The target is the flagellar protein FliT from a bacterium of the Terrabacteria group; the sequence used may be only one domain of it. The site is a mostly helical surface that mixes nonpolar side chains with polar and charged ones, and the binder is an antibody Fv. Structures and binding outcomes alike are computed, and none has been tested by experiment.

Target sequence: MSSDLDNLKMTYNRIYEVSLQIGQLIDRKLYSELVTFMNKKDQLLNEAGVLIEKLREKNEDVQSLTEICTKIQQQEQANIIALTSIRDEIKKELTKASKNTKLISAYSNTELKQGNILDYRQ

Starting Fv: VH: QVQLVESGPGRVKPSQTLSLTCTVSGDSVSNSDNWWNWIRQPAGKELEWIGRINNKGITYYNPSLKSRVTISVDRSKNEFSLTLNSVTAADTAVYFCGRSKRSSSIDYWGQGTLVTVSS VL: AIQMTQSPSTLSASVGDRVTITCRASQDVVKFLAWYQQKPGKAPKLLIYDADKLQSGVPTRFSGSGSGTEFTLTISSLQPDDFASYYCQQYFVFLTFGRGTKVEIK

Predicted structure:
């Protein structure tokens, strides 16, 4: 049986890839597609949460995940910075801003929930 | 006009380390808009992206090569470099360096340098 | 990893022909797709980026279309300089090239 740790590694690699894709979508201002990929990330985070609880119940060592978690956190922080920069640019054009403001708020809330999961060993 | 020139040994023995340098002119490796790429192409075969680095030293590598690859930048020489460990005959290829703006497509390529892995 | 499938692998055409090359991604790449031209012994040259945007200095007979998983490069009237190999490449997550299409003189 491939271990729950192997499945969690695969799920974290997918989260990292989706986080990279979100960065590209932010850079190109593709907001409709951005919402889709934020939902994909949320689903993967839920799957990771289930695996994390299984590993905690077994007291399994997850130290091998530190590197991928750090990469995810770094990319997520870059994504927040990029979205915040767009929000500041769009405040001068408030009639156009409602979609971008909603995206920044939704992304920031996802980061808070993800931070708890990524800090499992902290 | 941006120019990229690959340099390094044309022959590397199996199990050793392949090292290449790309010298950049007409642009700066410190430019925050740019990413610096390595790509390879075995004779008559498909192009394979190896990885990229930006002005802050942030790297992304092809997952299939990640365990063996290091890319670095030298700002004082306006160069960036590739190190590929534990080479085999499968690593014989023409190696290109390339520039991309942001995390986009590669708009400038070097002419390429052939690296042969053989005893 | 995202796989890129190009078709055809080889295409015979005459000067003046309309040439169409297709590229399919194994996953949605939105519009993060480029097309390159490569002649023997030379580096690839960027033709199209973001699926449908023409690179500066590239003749307008080249055009790209598509999004998601299906993409097309079109040469509206083939010129002698256009006999070469053509590659698609996604850059939505990492970078993956297609295997290429060789356009040959008929």
């Amino acid at each position: 049986m491939s271990s729950d740790l192997d499945n969690l590694k695969m799920t974290y690699n997918r989260i990292y890839e989706v986080s990279l894709q979100i960065g590209q979508l932010i850079d190109r201002k593709l907001y409709s597609e951005l919402v889709t990929f934020m939902n994909k990330k949320d689903q993967l985070l839920n799957e990771a949460g289930v695996l994390i609880e299984k590993l905690r119940e077994k007291n399994e060592d997850v130290q091998s995940l530190t590197e991928i978690c750090t990469k995810i956190q770094q990319q997520e922080q870059a994504n927040i910075i990029a979205l915040t920069s767009i929000r500041d640019e769009i405040k001068k054009e408030l009639t156009k801003a409602s979609k971008n403001t909603k995206l920044i708020s939704a992304y920031s809330n996802t980061e808070l929930k993800q931070g708890n999961i990524l800090d499992y060993r902290q | 006009q941006v120019q990229l020139v690959e340099s390094g040994p044309g022959r590397v023995k199996p199990s050793q380390t392949l090292s290449l340098t790309c010298t950049v002119s007409g642009d700066s490796v410190s430019n925050s808009d740019n990413w610096w790429n390595w790509i390879r192409q075995p004779a008559g075969k498909e192009l394979e992206w190896i990885g990229r680095i930006n002005n802050k030293g942030i790297t992304y590598y092809n997952p299939s090569l990640k365990s063996r690859v290091t890319i670095s930048v030298d700002r004082s020489k306006n160069e960036f470099s590739l190190t590929l460990n534990s080479v085999t005959a499968a690593d014989t290829a023409v190696y290109f360096c390339g520039r991309s703006k942001r995390s986009s497509s590669i708009d400038y390529w070097g002419q390429g340098t052939l690296v042969t892995v053989s005893s | 990893a995202i796989q890129m499938t190009q078709s055809p692998s080889t295409l015979s055409a005459s000067v003046g022909d309309r040439v169409t090359i297709t590229c399919r991604a194994s996953q949605d790449v939105v519009k993060f797709l480029a097309w390159y031209q490569q002649k023997p012994g030379k580096a690839p040259k960027l033709l199209i980026y973001d699926a449908d945007k023409l690179q500066s200095g590239v003749p307008t007979r080249f055009s790209g279309s598509g999004s998601g998983t299906e993409f097309t490069l079109t040469i509206s009237s083939l010129q002698p300089d256009d006999f070469a190999s053509y590659y698609c490449q996604q850059y939505f997550v990492f970078l993956t090239f297609g295997r290429g299409t060789k356009v040959e003189i008929k």

Residues are numbered sequentially along each chain, not by an antibody scheme. Each mutant is built from and compared with the reference, the best design up to that point, which at first is the starting Fv.

## Mutant 1: light-chain 91 and 92

With light-chain Tyr91→Lys/Phe92→Tyr, predicted binding is much weaker. In the reference, these CDR-L3 residues sit at the center of the site: the backbone of Tyr91 hydrogen-bonds to target Gln24, and Phe92 lies against target Gln21, Gln24, Leu25 and Phe37. The mutant cannot be placed reliably on the target. Either the new charge or the hydroxyl on a covered ring could be responsible, and the pair is dropped.

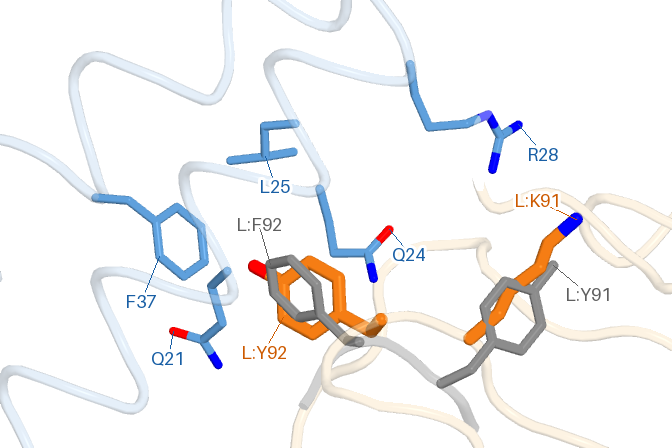
Light-chain Tyr91→Lys/Phe92→Tyr near target Gln21, Gln24, Leu25, Arg28 and Phe37, with old side chains gray, new ones orange and target residues blue. Each close-up shows one of several predicted models, with close polar atoms joined by dashes; the text counts only contacts that most of the models share.

## Mutant 2: light-chain 92

Light-chain Phe92→Asn gives a poorer predicted binder and is not kept. Asn92 makes a backbone hydrogen bond to target Gln24 but gives up the ring's packing, and heavy-chain Arg102 loses its salt bridge to target Asp27. A small polar amide seems ill suited to covering target Leu25 and Phe37.

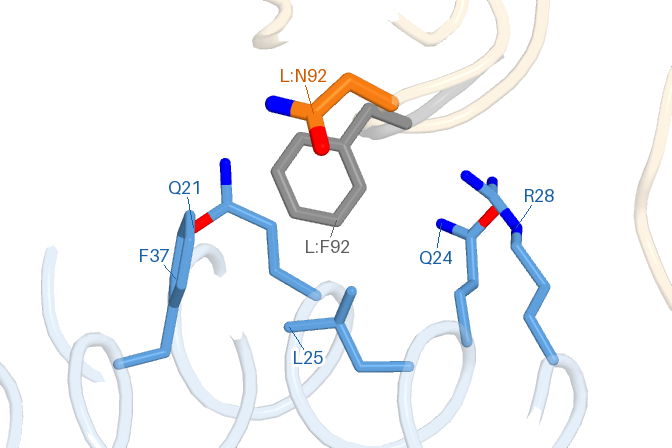
Light-chain Phe92→Asn with target Gln21, Gln24, Leu25, Arg28 and Phe37.

## Mutant 3: light-chain 93

Light-chain Val93→Thr comes out ahead in the prediction and becomes the reference. Val93, in CDR-L3, touched target Glu17, Leu20 and Gln21. Threonine has nearly the same shape, stays against Glu17 and hydrogen-bonds to Gln21, so its hydroxyl probably suits these polar neighbors better than a methyl. Elsewhere, light-chain Val30 reaches target Phe37, while heavy-chain Ser104 loses a hydrogen bond to target Arg28.

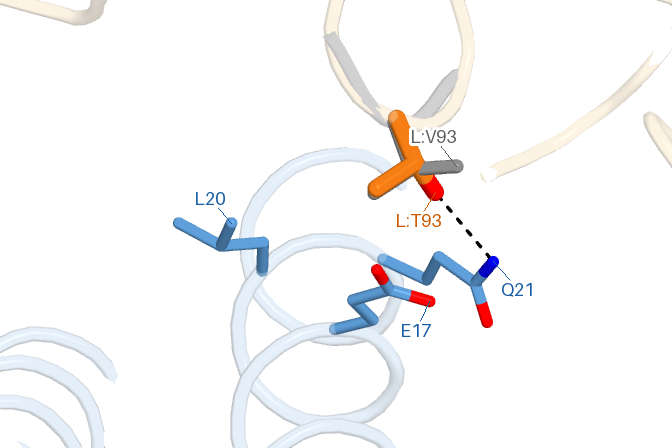
Light-chain Val93→Thr with target Glu17, Leu20 and Gln21.

## Mutant 4: light-chain 94

The swap light-chain Phe94→Leu is predicted to be harmless but brings no gain, so Phe94 stays. Both side chains rest on target Leu20. At this stage, a sizeable nonpolar group appears sufficient at this CDR-L3 position, whether aromatic or not.

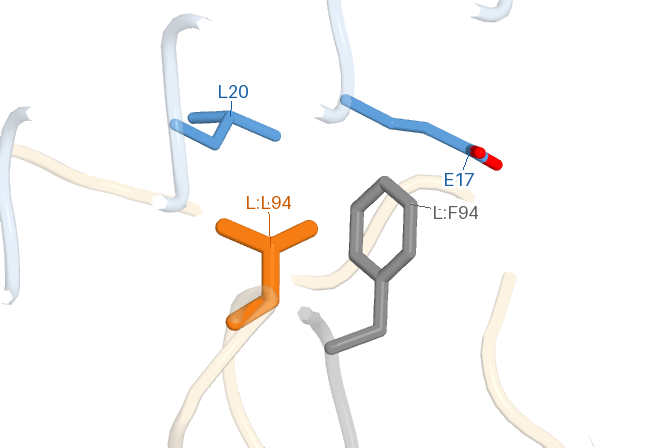
Light-chain Phe94→Leu with target Glu17 and Leu20.

## Mutant 5: light-chain 50

Light-chain Asp50→Glu underperforms in silico and is set aside. Asp50, in CDR-L2, forms a salt bridge with target Arg28. Glutamate keeps the bridge and also lies along the arginine, so the contacts do not explain the decline. The shorter acid may simply fit the spacing better.

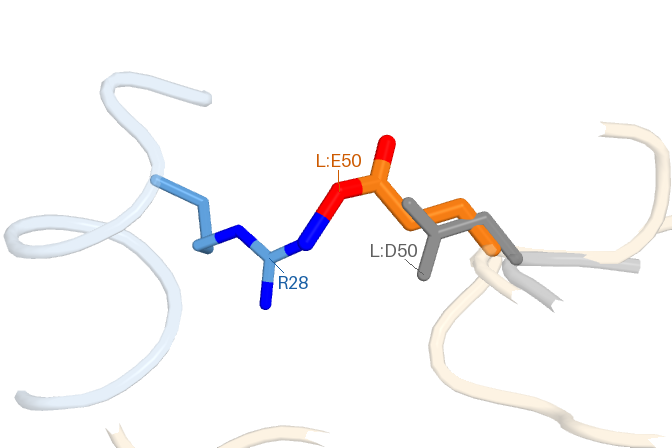
Light-chain Asp50→Glu with target Arg28.

## Mutant 6: light-chain 92

Predicted binding is weaker with light-chain Phe92→Leu, and the reference stands. Leucine still touches target Gln21 and Phe37 but no longer reaches Gln24 or Leu25, and light-chain Thr93 slips off target Glu17. Being nonpolar is apparently not enough here; the breadth of the ring seems to matter too.

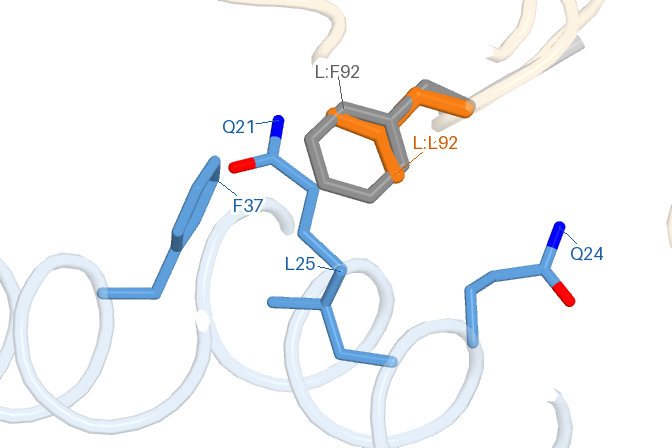
Light-chain Phe92→Leu with target Gln21, Gln24, Leu25 and Phe37.

## Mutant 7: light-chain 32

Light-chain Phe32→Asp is predicted to be very harmful and is discarded. The CDR-L1 ring had covered target Leu25, Arg28 and Leu30, and the mutant has no dependable modelled position. Although aspartate might in principle pair with the arginine, it probably fails by stripping cover from the leucines and setting a charge beside them.

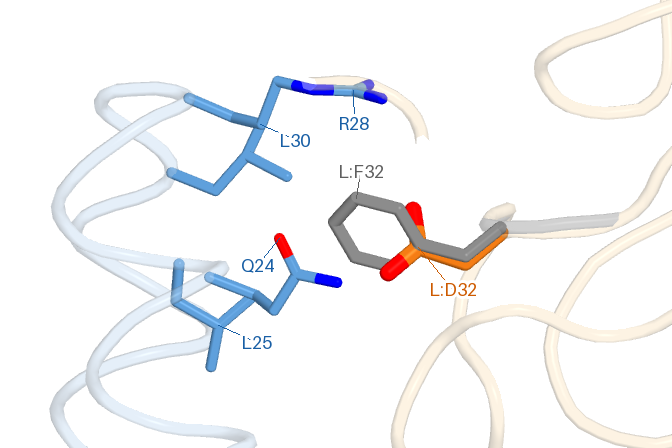
Light-chain Phe32→Asp, overlaid on the reference pose, with target Gln24, Leu25, Arg28 and Leu30.

## Mutant 8: light-chain 50

Light-chain Asp50→Gly makes a far poorer predicted binder, so Asp50 is retained. Glycine removes the carboxylate that paired with target Arg28, and the model no longer finds a convincing complex. Since glutamate kept the charge and cost less, the salt bridge looks like an anchor, although glycine may also loosen the loop.

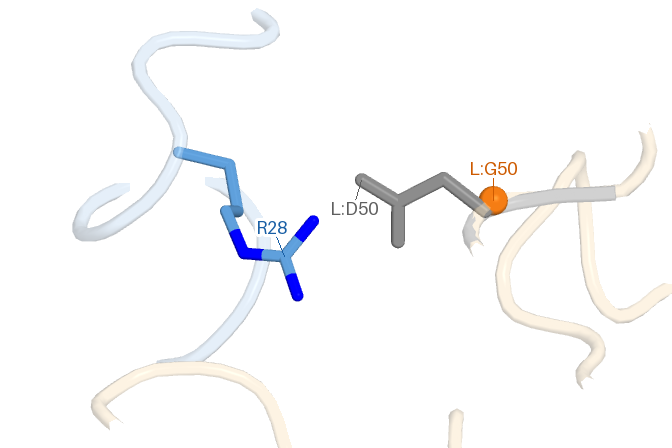
Light-chain Asp50→Gly, overlaid on the reference pose, with target Arg28.

## Mutant 9: heavy-chain 33

Heavy-chain Asp33→Lys leaves predicted binding about the same and is not adopted. Neither residue at this CDR-H1 position makes lasting contact with the target, which probably explains why even a charge reversal matters so little.

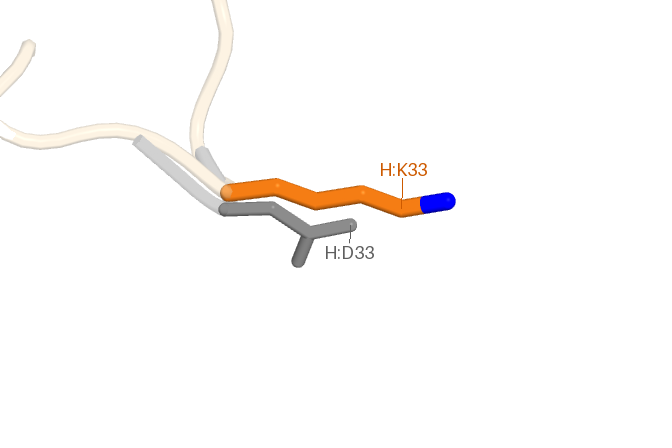
Heavy-chain Asp33→Lys, with no target residue near enough to be drawn.

## Mutant 10: heavy-chain 60

With heavy-chain Tyr60→Asn, predicted binding is stronger, and the mutant takes over as the reference. The CDR-H2 tyrosine leaned on target Leu20, whereas asparagine hydrogen-bonds to target Tyr16. Next door, heavy-chain Thr59 gains backbone and side-chain hydrogen bonds to target Lys71, and heavy-chain Lys66 no longer sits close to that like charge. Light-chain Phe94 also reaches target Tyr16, though light-chain Val30 leaves target Phe37. The smaller residue plausibly lets this edge of the binder settle into better polar contacts.

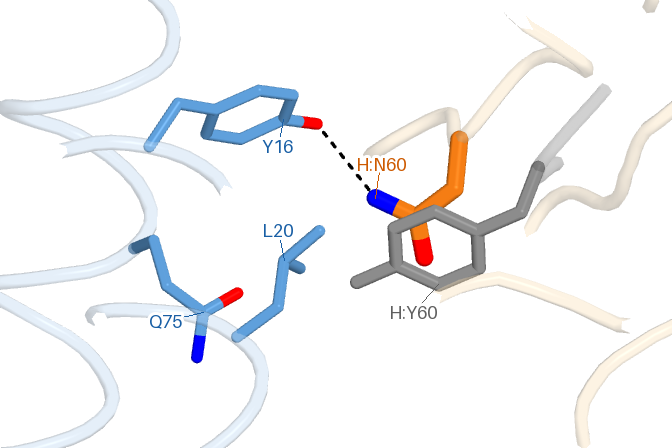
Heavy-chain Tyr60→Asn with target Tyr16, Leu20 and Gln75.

## Mutant 11: heavy-chain 104 and light-chain 92

The double swap heavy-chain Ser104→Lys/light-chain Phe92→Glu comes out far behind in the prediction and is dropped. No trustworthy binding geometry emerges. Ser104, in CDR-H3, can hydrogen-bond to target Arg28, which would tend to repel a lysine. Glutamate at 92 brings a charge to the patch around target Leu25 and Phe37. Both swaps are plausible causes, and their effects cannot be separated.

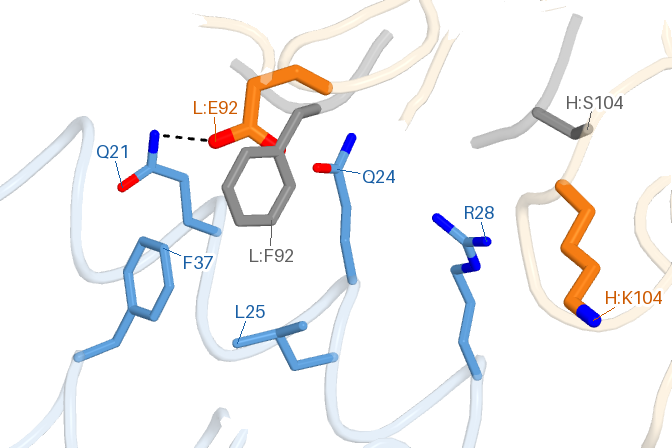
Heavy-chain Ser104→Lys/light-chain Phe92→Glu with target Gln21, Gln24, Leu25, Arg28 and Phe37.

## Mutant 12: light-chain 93 and 95

Light-chain Thr93→Gly/Leu95→Phe outperforms the reference in silico and replaces it. Threonine's contacts with target Glu17 and Gln21 give way to a hydrogen bond from the glycine backbone to target Gln24. Position 95 has no persistent target contact before or after. Heavy-chain Ser103 now presses against target Gln24, and light-chain Asp28 meets target Phe37, though it also nears the like charge of target Glu33. Glycine may let CDR-L3 sit closer, or Phe95 may support the loop indirectly; the gain belongs to the pair.

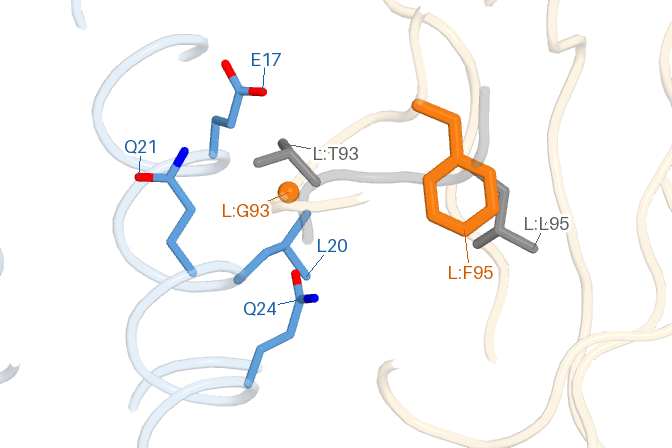
Light-chain Thr93→Gly/Leu95→Phe with target Glu17, Leu20, Gln21 and Gln24.

## Mutant 13: light-chain 94

Light-chain Phe94→Gly is predicted to be harmful and is not carried forward. By now Phe94 spans target Tyr16, Glu17 and Leu20, with a backbone hydrogen bond to Glu17. Glycine holds none of these contacts. Given that leucine was tolerated earlier, the position seems to need nonpolar bulk.

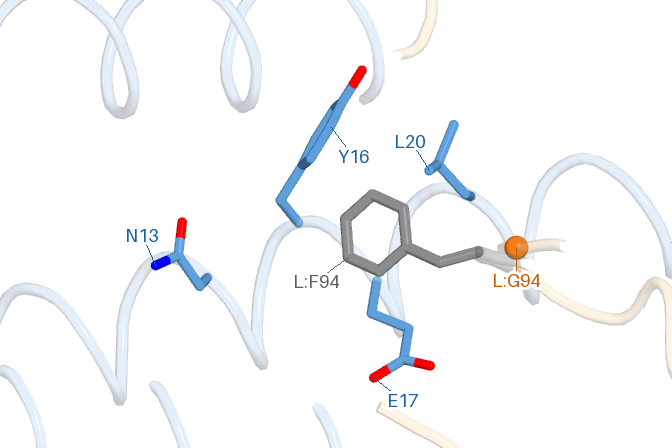
Light-chain Phe94→Gly with target Asn13, Tyr16, Glu17 and Leu20.

## Mutant 14: light-chain 92

After light-chain Phe92→His, predicted binding is far weaker, and Phe92 remains. Histidine touches target Phe37 and bonds through its backbone to Gln24, but loses the packing against Gln21, Gln24 and Leu25. The heavy chain finds new contacts, including Trp35 with target Asp27, while Thr59 and Asn60 lose their hydrogen bonds to target Lys71 and Tyr16. The smaller, more polar ring appears to unsettle the wider interface.

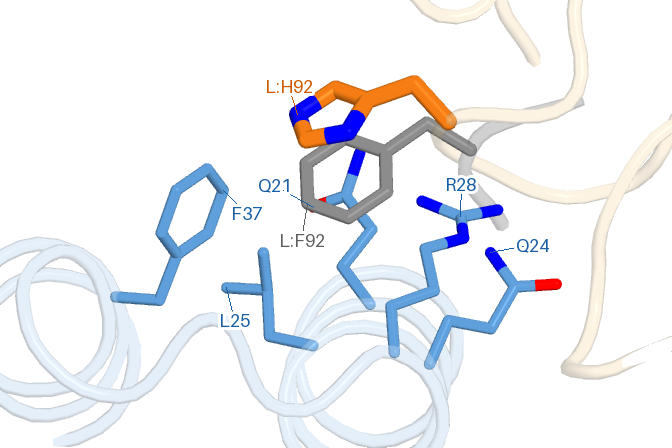
Light-chain Phe92→His with target Gln21, Gln24, Leu25, Arg28 and Phe37.

## Mutant 15: heavy-chain 59 and light-chain 50

Heavy-chain Thr59→Glu/light-chain Asp50→Trp yields a much poorer predicted binder, and neither swap is kept. Glu59 retains the backbone hydrogen bond to target Lys71 but loses the side-chain one, and forms no salt bridge despite its charge. Trp50 lies against target Arg28 and Leu30 in place of the ion pair. Losing that pair fits the glycine result at position 50, but the swap at 59 may also contribute.

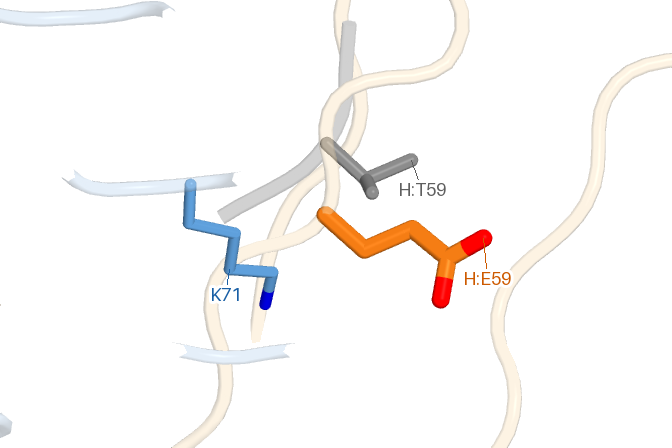
Heavy-chain Thr59→Glu with target Lys71.

## Mutant 16: light-chain 93

Light-chain Gly93→Ala comes out behind in the prediction, so glycine stays. Alanine only grazes target Glu17 and Gln21, and the backbone hydrogen bond to target Gln24 disappears. The binder shifts, costing heavy-chain Thr59 its side-chain bond to target Lys71. In this version of the loop, even a methyl may obstruct the close approach or backbone shape that glycine allows.

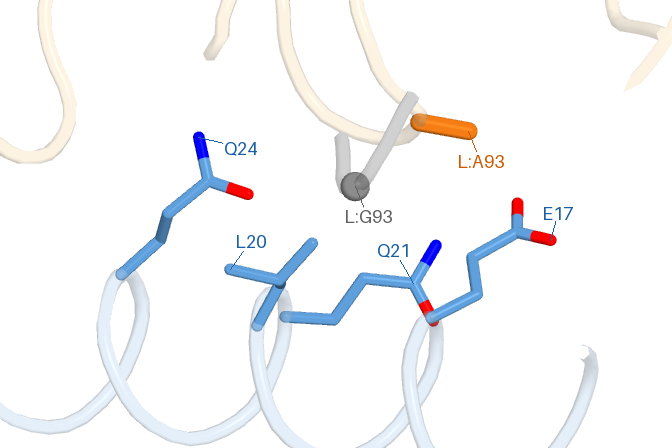
Light-chain Gly93→Ala with target Glu17, Leu20, Gln21 and Gln24.

## The resulting design

The best design overall is mutant 12, which differs from the start by heavy-chain Tyr60→Asn/light-chain Val93→Gly/light-chain Leu95→Phe. It is a far better predicted binder than the starting Fv, and its interface is modelled with confidence.

Final Fv: VH: QVQLVESGPGRVKPSQTLSLTCTVSGDSVSNSDNWWNWIRQPAGKELEWIGRINNKGITNYNPSLKSRVTISVDRSKNEFSLTLNSVTAADTAVYFCGRSKRSSSIDYWGQGTLVTVSS VL: AIQMTQSPSTLSASVGDRVTITCRASQDVVKFLAWYQQKPGKAPKLLIYDADKLQSGVPTRFSGSGSGTEFTLTISSLQPDDFASYYCQQYFGFFTFGRGTKVEIK

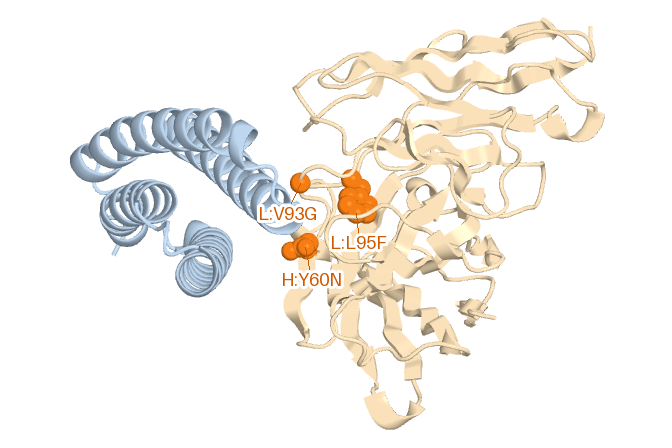
The whole final complex, with the target pale blue, the binder pale orange and side chains that differ from the start as orange spheres.

## What the target asks of a binder

The predictions favor a nonpolar core supplied by the light chain. Phe92 covers target Gln21, Gln24, Leu25 and Phe37, and no replacement tried matches it. Phe32 lies over target Gln24, Arg28 and Leu30. Position 94 needs a bulky nonpolar side chain against target Leu20, with phenylalanine also reaching Tyr16 and Glu17.

Around this core, the predictions favor short polar residues and backbone bonds. Light-chain Asp50 pairs with target Arg28, and light-chain Gly93, in the loop carrying Phe95, joins Tyr91 in bonding through the backbone to target Gln24. On the heavy chain, Asn60 bonds to target Tyr16 and Thr59 to target Lys71. Heavy-chain Arg102 and Ser103 engage target Asp27, though neither was varied.

In the light chain, the predictions argue against smaller or polar residues at 92, an acid at 32, removing or lengthening the acid at 50, glycine at 94 and alanine in place of Gly93. A charge change away from the interface, as at heavy-chain 33, is expected to accomplish little.